The target is an HxlR-type helix-turn-helix domain protein from a Euryarchaeota archaeon. Its binding site spans several helices and adjoining loops, where nonpolar side chains lie among charged ones.

Target sequence: MDNLSTEVCDPRYGEVDNILEQLTKSKALHILMILDRSNRPVRFSELKDILDAPSTTVSRRLKELEDCDLIQREKDDEGRLTLYGPTEDTESLSPIMELLFDWVSVRFERNGE

The starting binder is a 63-residue minibinder that meets this site with two helices and the loop between them.

Starting sequence: QEWLRRFKENDRRARALKRRLGVLDEDDEDAYAGVPVARAIDRINLAANLTLYVQERRRRRAQ

Structure prediction before any mutation:
């Protein structure tokens, strides 16, 4: 549904909208967090085990994230297993997510009980 | 390692709660993405796992 009728005049706004929509889908950020903190590329089965989500959902999210250049597919040393790892874009996004979390957390603690 | 175990536990709890409330499709988690209570459960789960992630990033920097 991110079609031509919802695009703004400035192409940059369309790209921001696409990224925000992608990142807010179920398990999208979860996958990025897992890949960012794994010290090696991971297998589909490892992601599925951690996420506890249907294979179709995990597979769809991975394809979408790959299409956005946030993750990349690799092969293991023997060329048999597909592995998933973060791209440079995800590595640069991760500290931004941490800062957003911190900013929200500080505001909540000041305003809450 | 430990943070991933807690990540998995949080995902299991969220899925179980959605199942109990009748807003889970075992084959497609997106089937109920538009239903408010399912979205709320997913948002709470994301916040919990983001907390674990931020704690892990901080732990590694403190080394």
């Amino acid at each position: 549904m991110d079609n031509l009728s919802t695009e703004v005049c400035d192409p940059r706004y369309g790209e921001v909208d696409n990224i925000l929509e992608q990142l807010t889908k179920s398990k999208a950020l979860h996958i990025l967090m897992i890949l960012d903190r794994s010290n090696r590329p991971v297998r589909f089965s490892e992601l599925k085990d951690i996420l506890d989500a249907p294979s179709t959902t995990v597979s769809r999210r991975l394809k979408e994230l790959e299409d956005c250049d946030l993750i990349q597919r690799e092969k293991d040393d023997e060329g048999r297993l597909t592995l998933y790892g973060p791209t440079e874009d995800t590595e640069s996004l991760s500290p931004i997510m941490e800062l957003l979390f911190d900013w929200v957390s500080v505001r909540f603690e000041r305003n809450g009980e | 390692q430990e943070w991933l175990r807690r990540f998995k536990e949080n995902d299991r709890r969220a899925r179980a709660l959605k199942r109990r409330l009748g807003v889970l499709d075992e084959d497609d988690e997106d089937a109920y993405a538009g239903v408010p209570v399912a979205r709320a459960i997913d948002r709470i789960n994301l916040a919990a796992n983001l907390t674990l992630y931020v704690q892990e990033r901080r732990r590694r920097r403190a080394q």

All structures and outcomes here are computed predictions, with no binding measured in the laboratory. Each mutant is built on the running best and compared with it.

The first mutant changes D to Y at position 11, in the binder's first helix, where the aspartate rests against target L51. It ranks lower. No reliable pose emerges, and the ring may be too large for this spot.

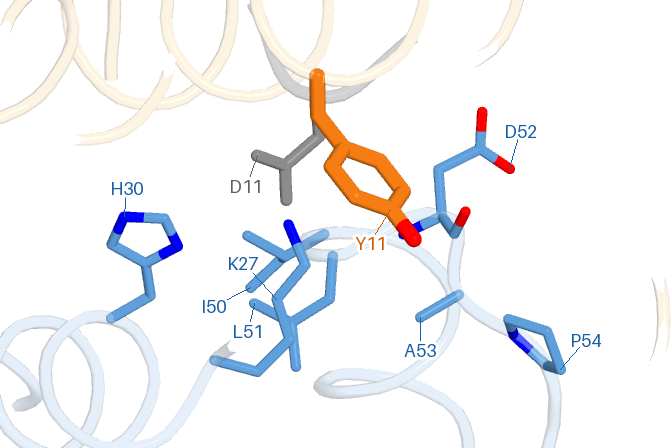
D to Y at position 11 near target K27, I50 and L51, with the old side chain gray, the new one orange and target residues blue. Dashes in these pictures mark polar contacts in a single prediction; the text counts only contacts that most of the models share.

In the second helix, binder R60 hydrogen-bonds to target N39 and the backbone of R37, despite sharing R37's charge. Changing R to Y at position 60 gives a predicted loss. Tyrosine lies against R37 and keeps the N39 bond, but the backbone bond disappears and first-helix contacts rearrange. These costs may outweigh any relief of repulsion.

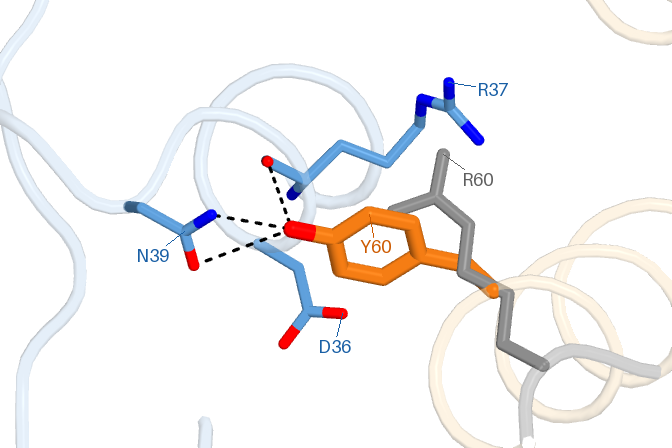
R to Y at position 60, with the old binder overlaid on the new pose, beside target D36, R37 and N39.

The next change, R to F at position 12, replaces a first-helix arginine that leans on target D52. The ranking holds steady. Phenylalanine only grazes D52, while binder R15 gains a salt bridge to it, possibly compensating.

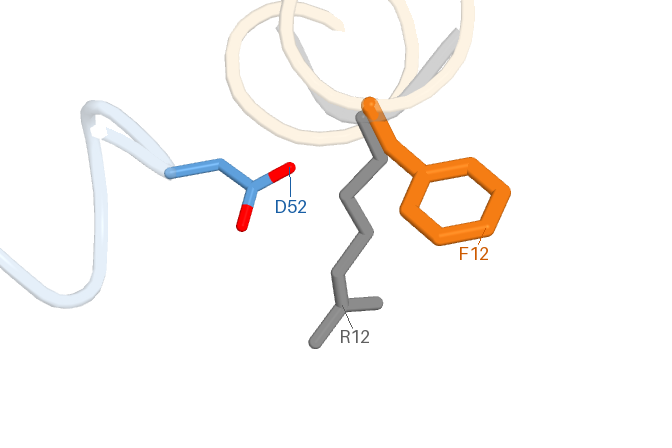
R to F at position 12 beside target D52.

A double mutant combines F to L at position 7 with D to L at position 28. The first-helix phenylalanine sits against target H30, M33, I34 and I50, and the loop aspartate pairs with target R60. The predicted loss is large, and the binder cannot be placed with confidence. Reduced nonpolar coverage, the missing charge or both could be responsible.

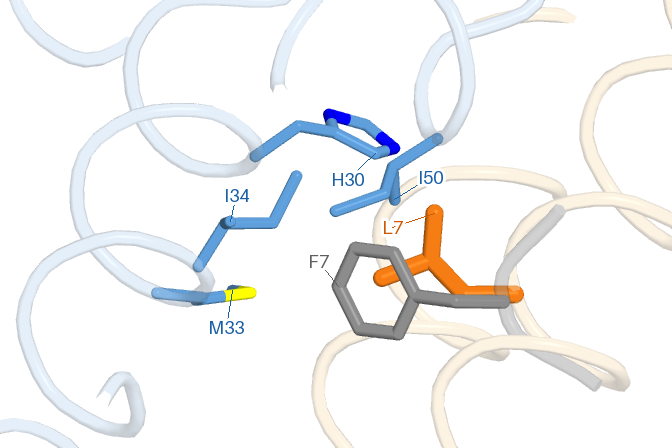
F to L at position 7 among target H30, M33, I34 and I50.

Binder R57, in the second helix, forms salt bridges with target D36 and E98 and touches R37 and S94. With R to K at position 57, the mutant ranks about the same. Lysine gives up D36 but keeps the E98 bridge and hydrogen-bonds to S94, so either positive side chain appears adequate.

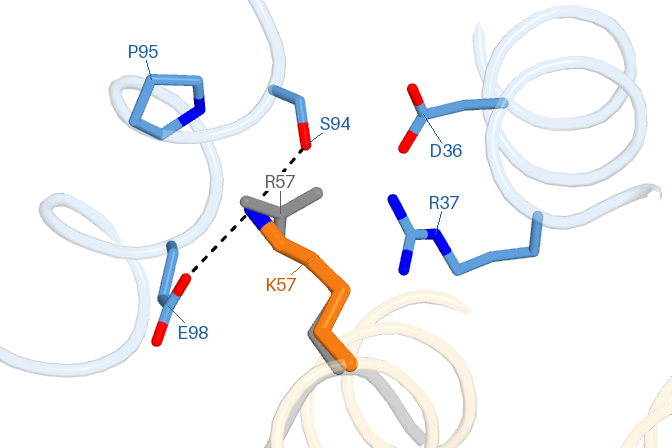
R to K at position 57 near target D36, R37, S94 and E98.

E to Q at position 29 comes together with Y to M at position 53. The loop glutamate pairs with target K27 and contacts P54 and T57. The second-helix tyrosine lies against target M33, D36, R37 and M97 and hydrogen-bonds to D36 and S94. This mutant ranks far lower, with no dependable pose. It removes both a charge and a hydroxyl-bearing ring, whose effects cannot be separated here.

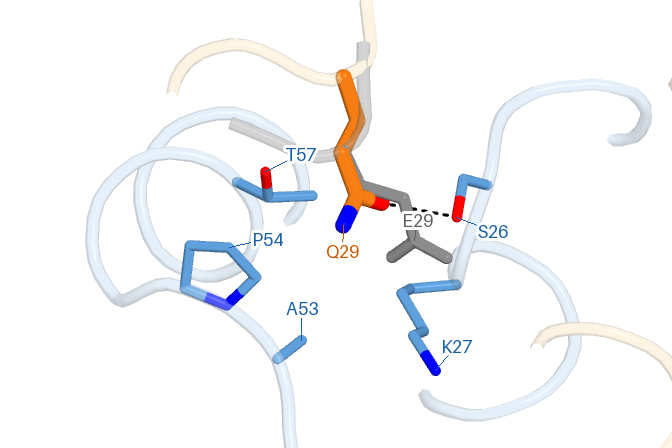
E to Q at position 29 near target K27, P54 and T57.

Y to Q at position 53 replaces that same tyrosine on its own. This is predicted to destabilize the complex greatly, and the pose is again uncertain. Glutamine can form hydrogen bonds but probably cannot reproduce the ring's reach and broad packing. Losing the ring could explain the preceding result too.

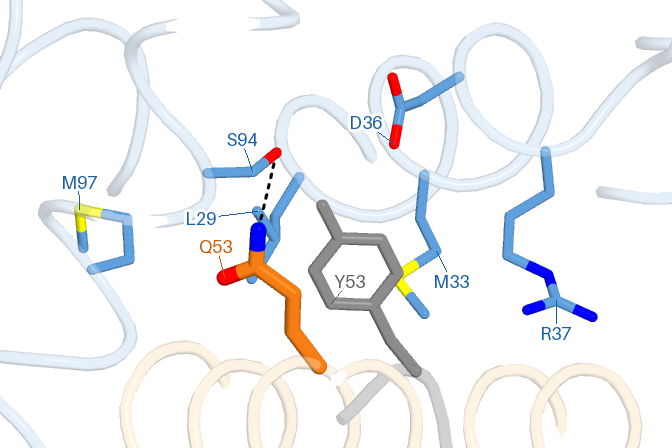
Y to Q at position 53 among target M33, D36, R37, S94 and M97.

Another mutant pairs R to E at position 20, in the first helix, with G to D at position 34, in the loop. Neither original residue touches the target consistently. It ranks higher and becomes the running best, carrying both changes forward. The new residues also lack steady target contacts, so the interface does not explain the gain.

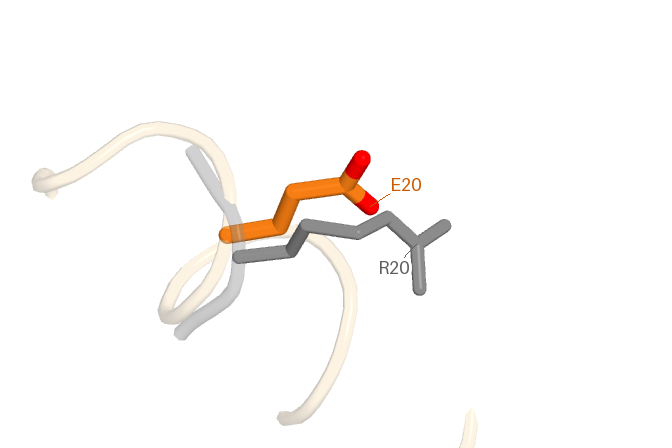
R to E at position 20, with no target residue close enough to draw.

K to E at position 8 is combined with D to E at position 25. The first-helix lysine touches target I50 and holds D49 by a salt bridge and a backbone hydrogen bond, while the loop aspartate just brushes target P54. A large predicted loss follows, without a trustworthy pose. Placing an acid opposite D49 is a plausible cause, though neither change is tested alone.

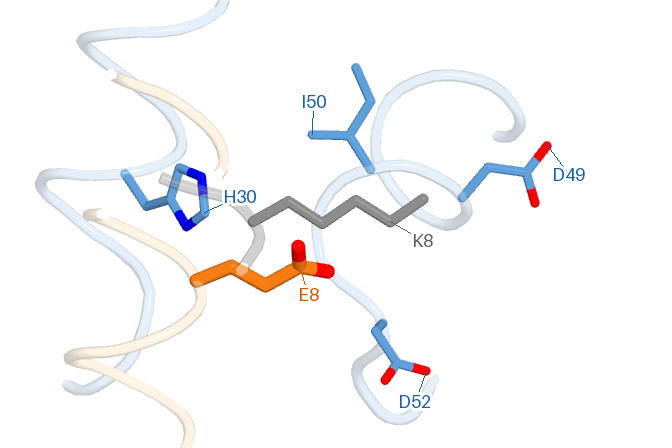
K to E at position 8 near target D49 and I50.

In the second helix, L to Q at position 46 replaces a leucine nestled against target L29. The mutant ranks lower. Glutamine hydrogen-bonds to the backbone of target K25, but the L29 contact goes, as does a bond from binder N49 to target H30. Nonpolar packing seems more valuable here than the new polar link.

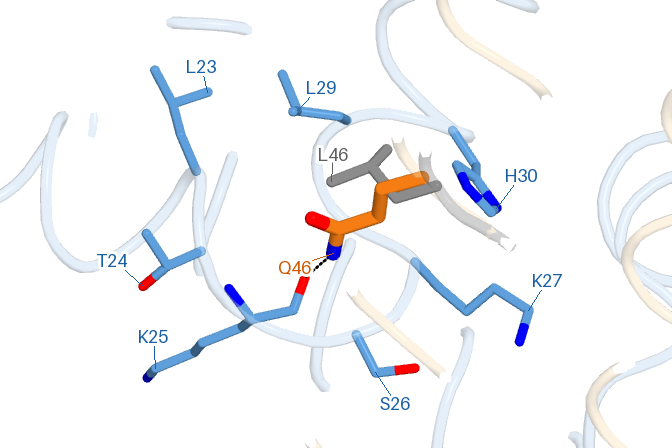
L to Q at position 46 near target K25, L29 and H30.

The following mutant has K to P at position 8 and N to L at position 49. The lysine engages target D49 and I50, and the second-helix asparagine hydrogen-bonds to target H30. The pair is predicted to destabilize the complex severely, and no credible pose results. Proline removes the salt bridge and may distort the helix, while leucine's side chain cannot hydrogen-bond, so either could contribute.

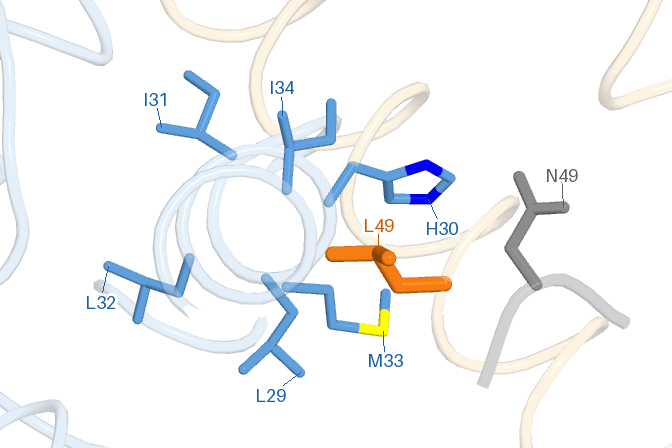
N to L at position 49, overlaid on the earlier design's pose, near target H30, M33 and I34.

E to M at position 29 accompanies N to L at position 45. The glutamate contacts target S26, K27, P54 and T57, whereas the second-helix asparagine hardly reaches target H30. The result is a predicted gain, and both changes enter the running best. Methionine lies along target K27, A53 and P54 and keeps the backbone hydrogen bond to T57. Leucine settles against H30, and binder D11 now pairs with K27. Added nonpolar contact may account for the improvement.

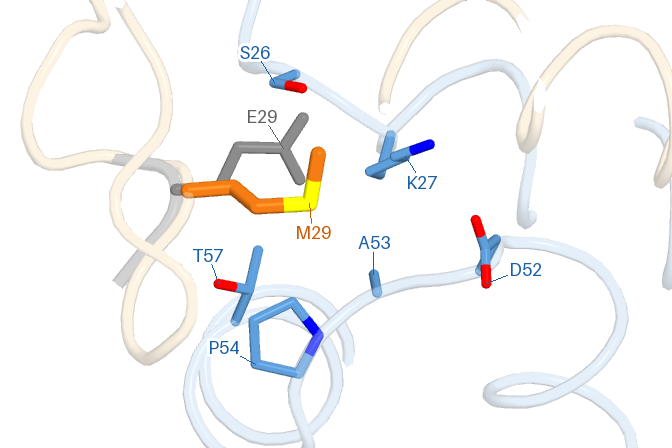
E to M at position 29 near target K27, A53, P54 and T57.

Binder D27, in the loop, hydrogen-bonds through its backbone to target T56. Changing D to L at position 27 leaves the ranking essentially level. The bond persists, as expected of an interaction that does not use the side chain.

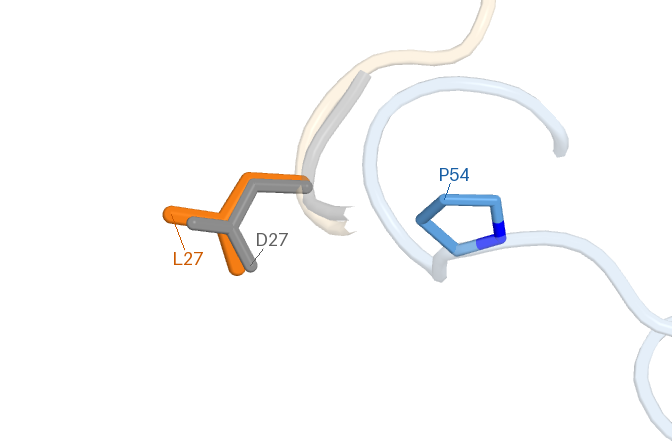
D to L at position 27 beside target P54.

D to N at position 11 alters the aspartate that now pairs with target K27 and rests on L51. This change is predicted to stabilize the complex and joins the running best. Asparagine keeps the L51 contact and trades the salt bridge for a hydrogen bond to the backbone of target I50, although binder D27 loses its bond to T56. Unlike aspartate, the amide can donate to a backbone carbonyl, and unlike tyrosine it is compact, which may explain the preference.

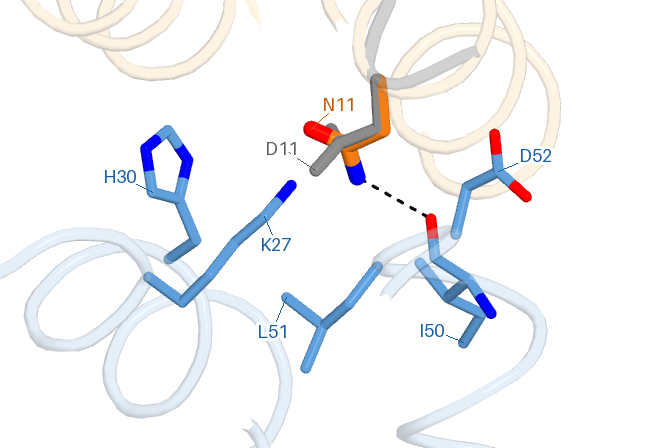
D to N at position 11 near target K27, I50 and L51.

L to N at position 45 restores the original residue in place of the leucine against target H30. There is no appreciable predicted change. Asparagine only skims target K27 and H30, while binder N11 gains a hydrogen bond to K27. This suggests that the earlier paired gain owes more to methionine 29, though the background now differs. The running best keeps its leucine.

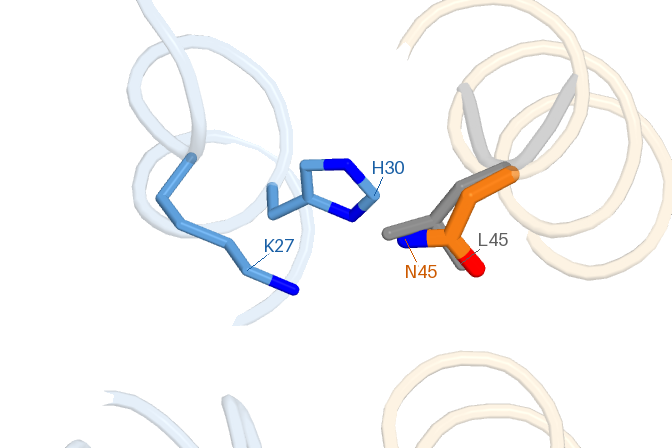
L to N at position 45 beside target K27 and H30.

M to I at position 29 is made alongside L to Q at position 50. The methionine lies against target A53, P54 and T57, and the second-helix leucine against target M33 and F101. The mutant ranks far lower and has no well-defined pose. Branched isoleucine may fit the loop site poorly, or polar glutamine may be unsuited to a nonpolar patch.

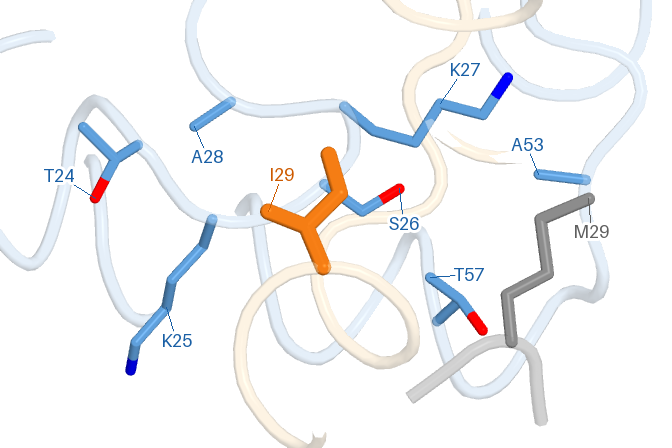
M to I at position 29, overlaid on the earlier design's pose, near target K27, A53 and T57.

Binder E56, in the second helix, lies against target R37. E to L at position 56 brings a predicted loss. Leucine makes no lasting target contact, and binder Y53 also loses touch with R37. An acid here may help position that arginine.

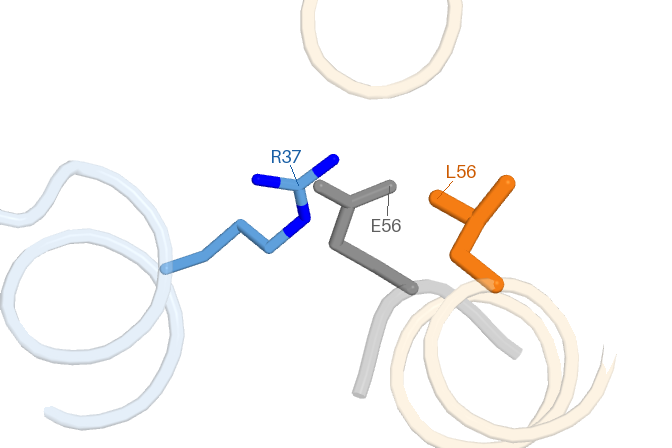
E to L at position 56 beside target R37.

D to E at position 27 is paired with E to D at position 56. The loop aspartate now lightly touches target P54 and T56, and the glutamate rests on R37. The mutant ranks about level with the running best and is not kept. Position 27 remains marginal, while the new D56 forms a salt bridge with R37, consistent with charge mattering more than length there.

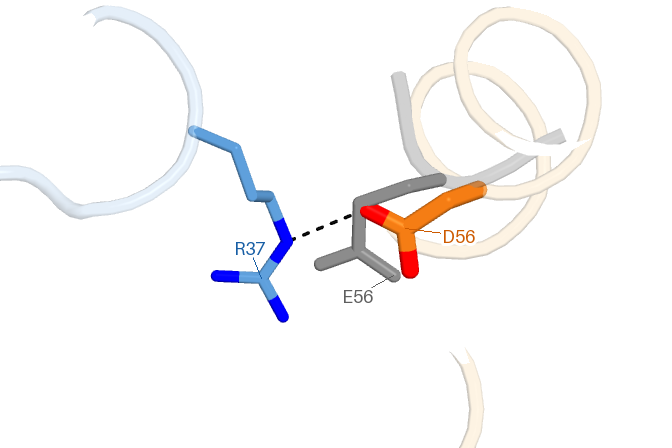
E to D at position 56 beside target R37.

The best design overall carries D to N at position 11, R to E at 20, E to M at 29, G to D at 34 and N to L at 45. It ranks far higher than the start, and its interface is predicted with confidence.

Final sequence: QEWLRRFKENNRRARALKRELGVLDEDDMDAYADVPVARAIDRILLAANLTLYVQERRRRRAQ

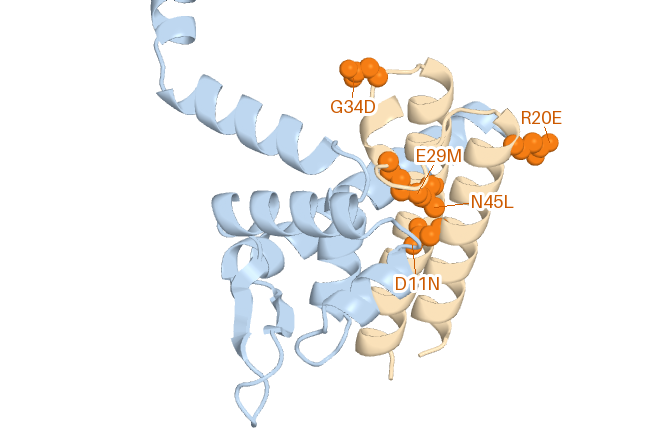
The final complex, with the target pale blue, the binder pale orange and side chains that differ from the start as orange spheres.

For this target, the predictions favor a nonpolar core edged with complementary polar groups. The clearest preferences in the binder are tyrosine at 53, spanning target M33, D36, S94 and M97, leucine at 46 against target L29, and compact asparagine at 11 by the backbone of target I50. Around these, they favor a positive residue at 57 for target E98, an acid at 56 for R37, and arginine at 60 for the R37 backbone.

Evidence from paired changes is less certain, but supports binder F7 and L50 over the nonpolar patch, M29 against target A53 and P54, K8 opposite target D49, D28 opposite target R60, and N49 at target H30. Binder positions 12, 27 and 45 tolerate the alternatives tried. The predictions argue against a bulky ring at 11, tyrosine at 60, glutamine at 46 or 53, and loss of the acid at 56.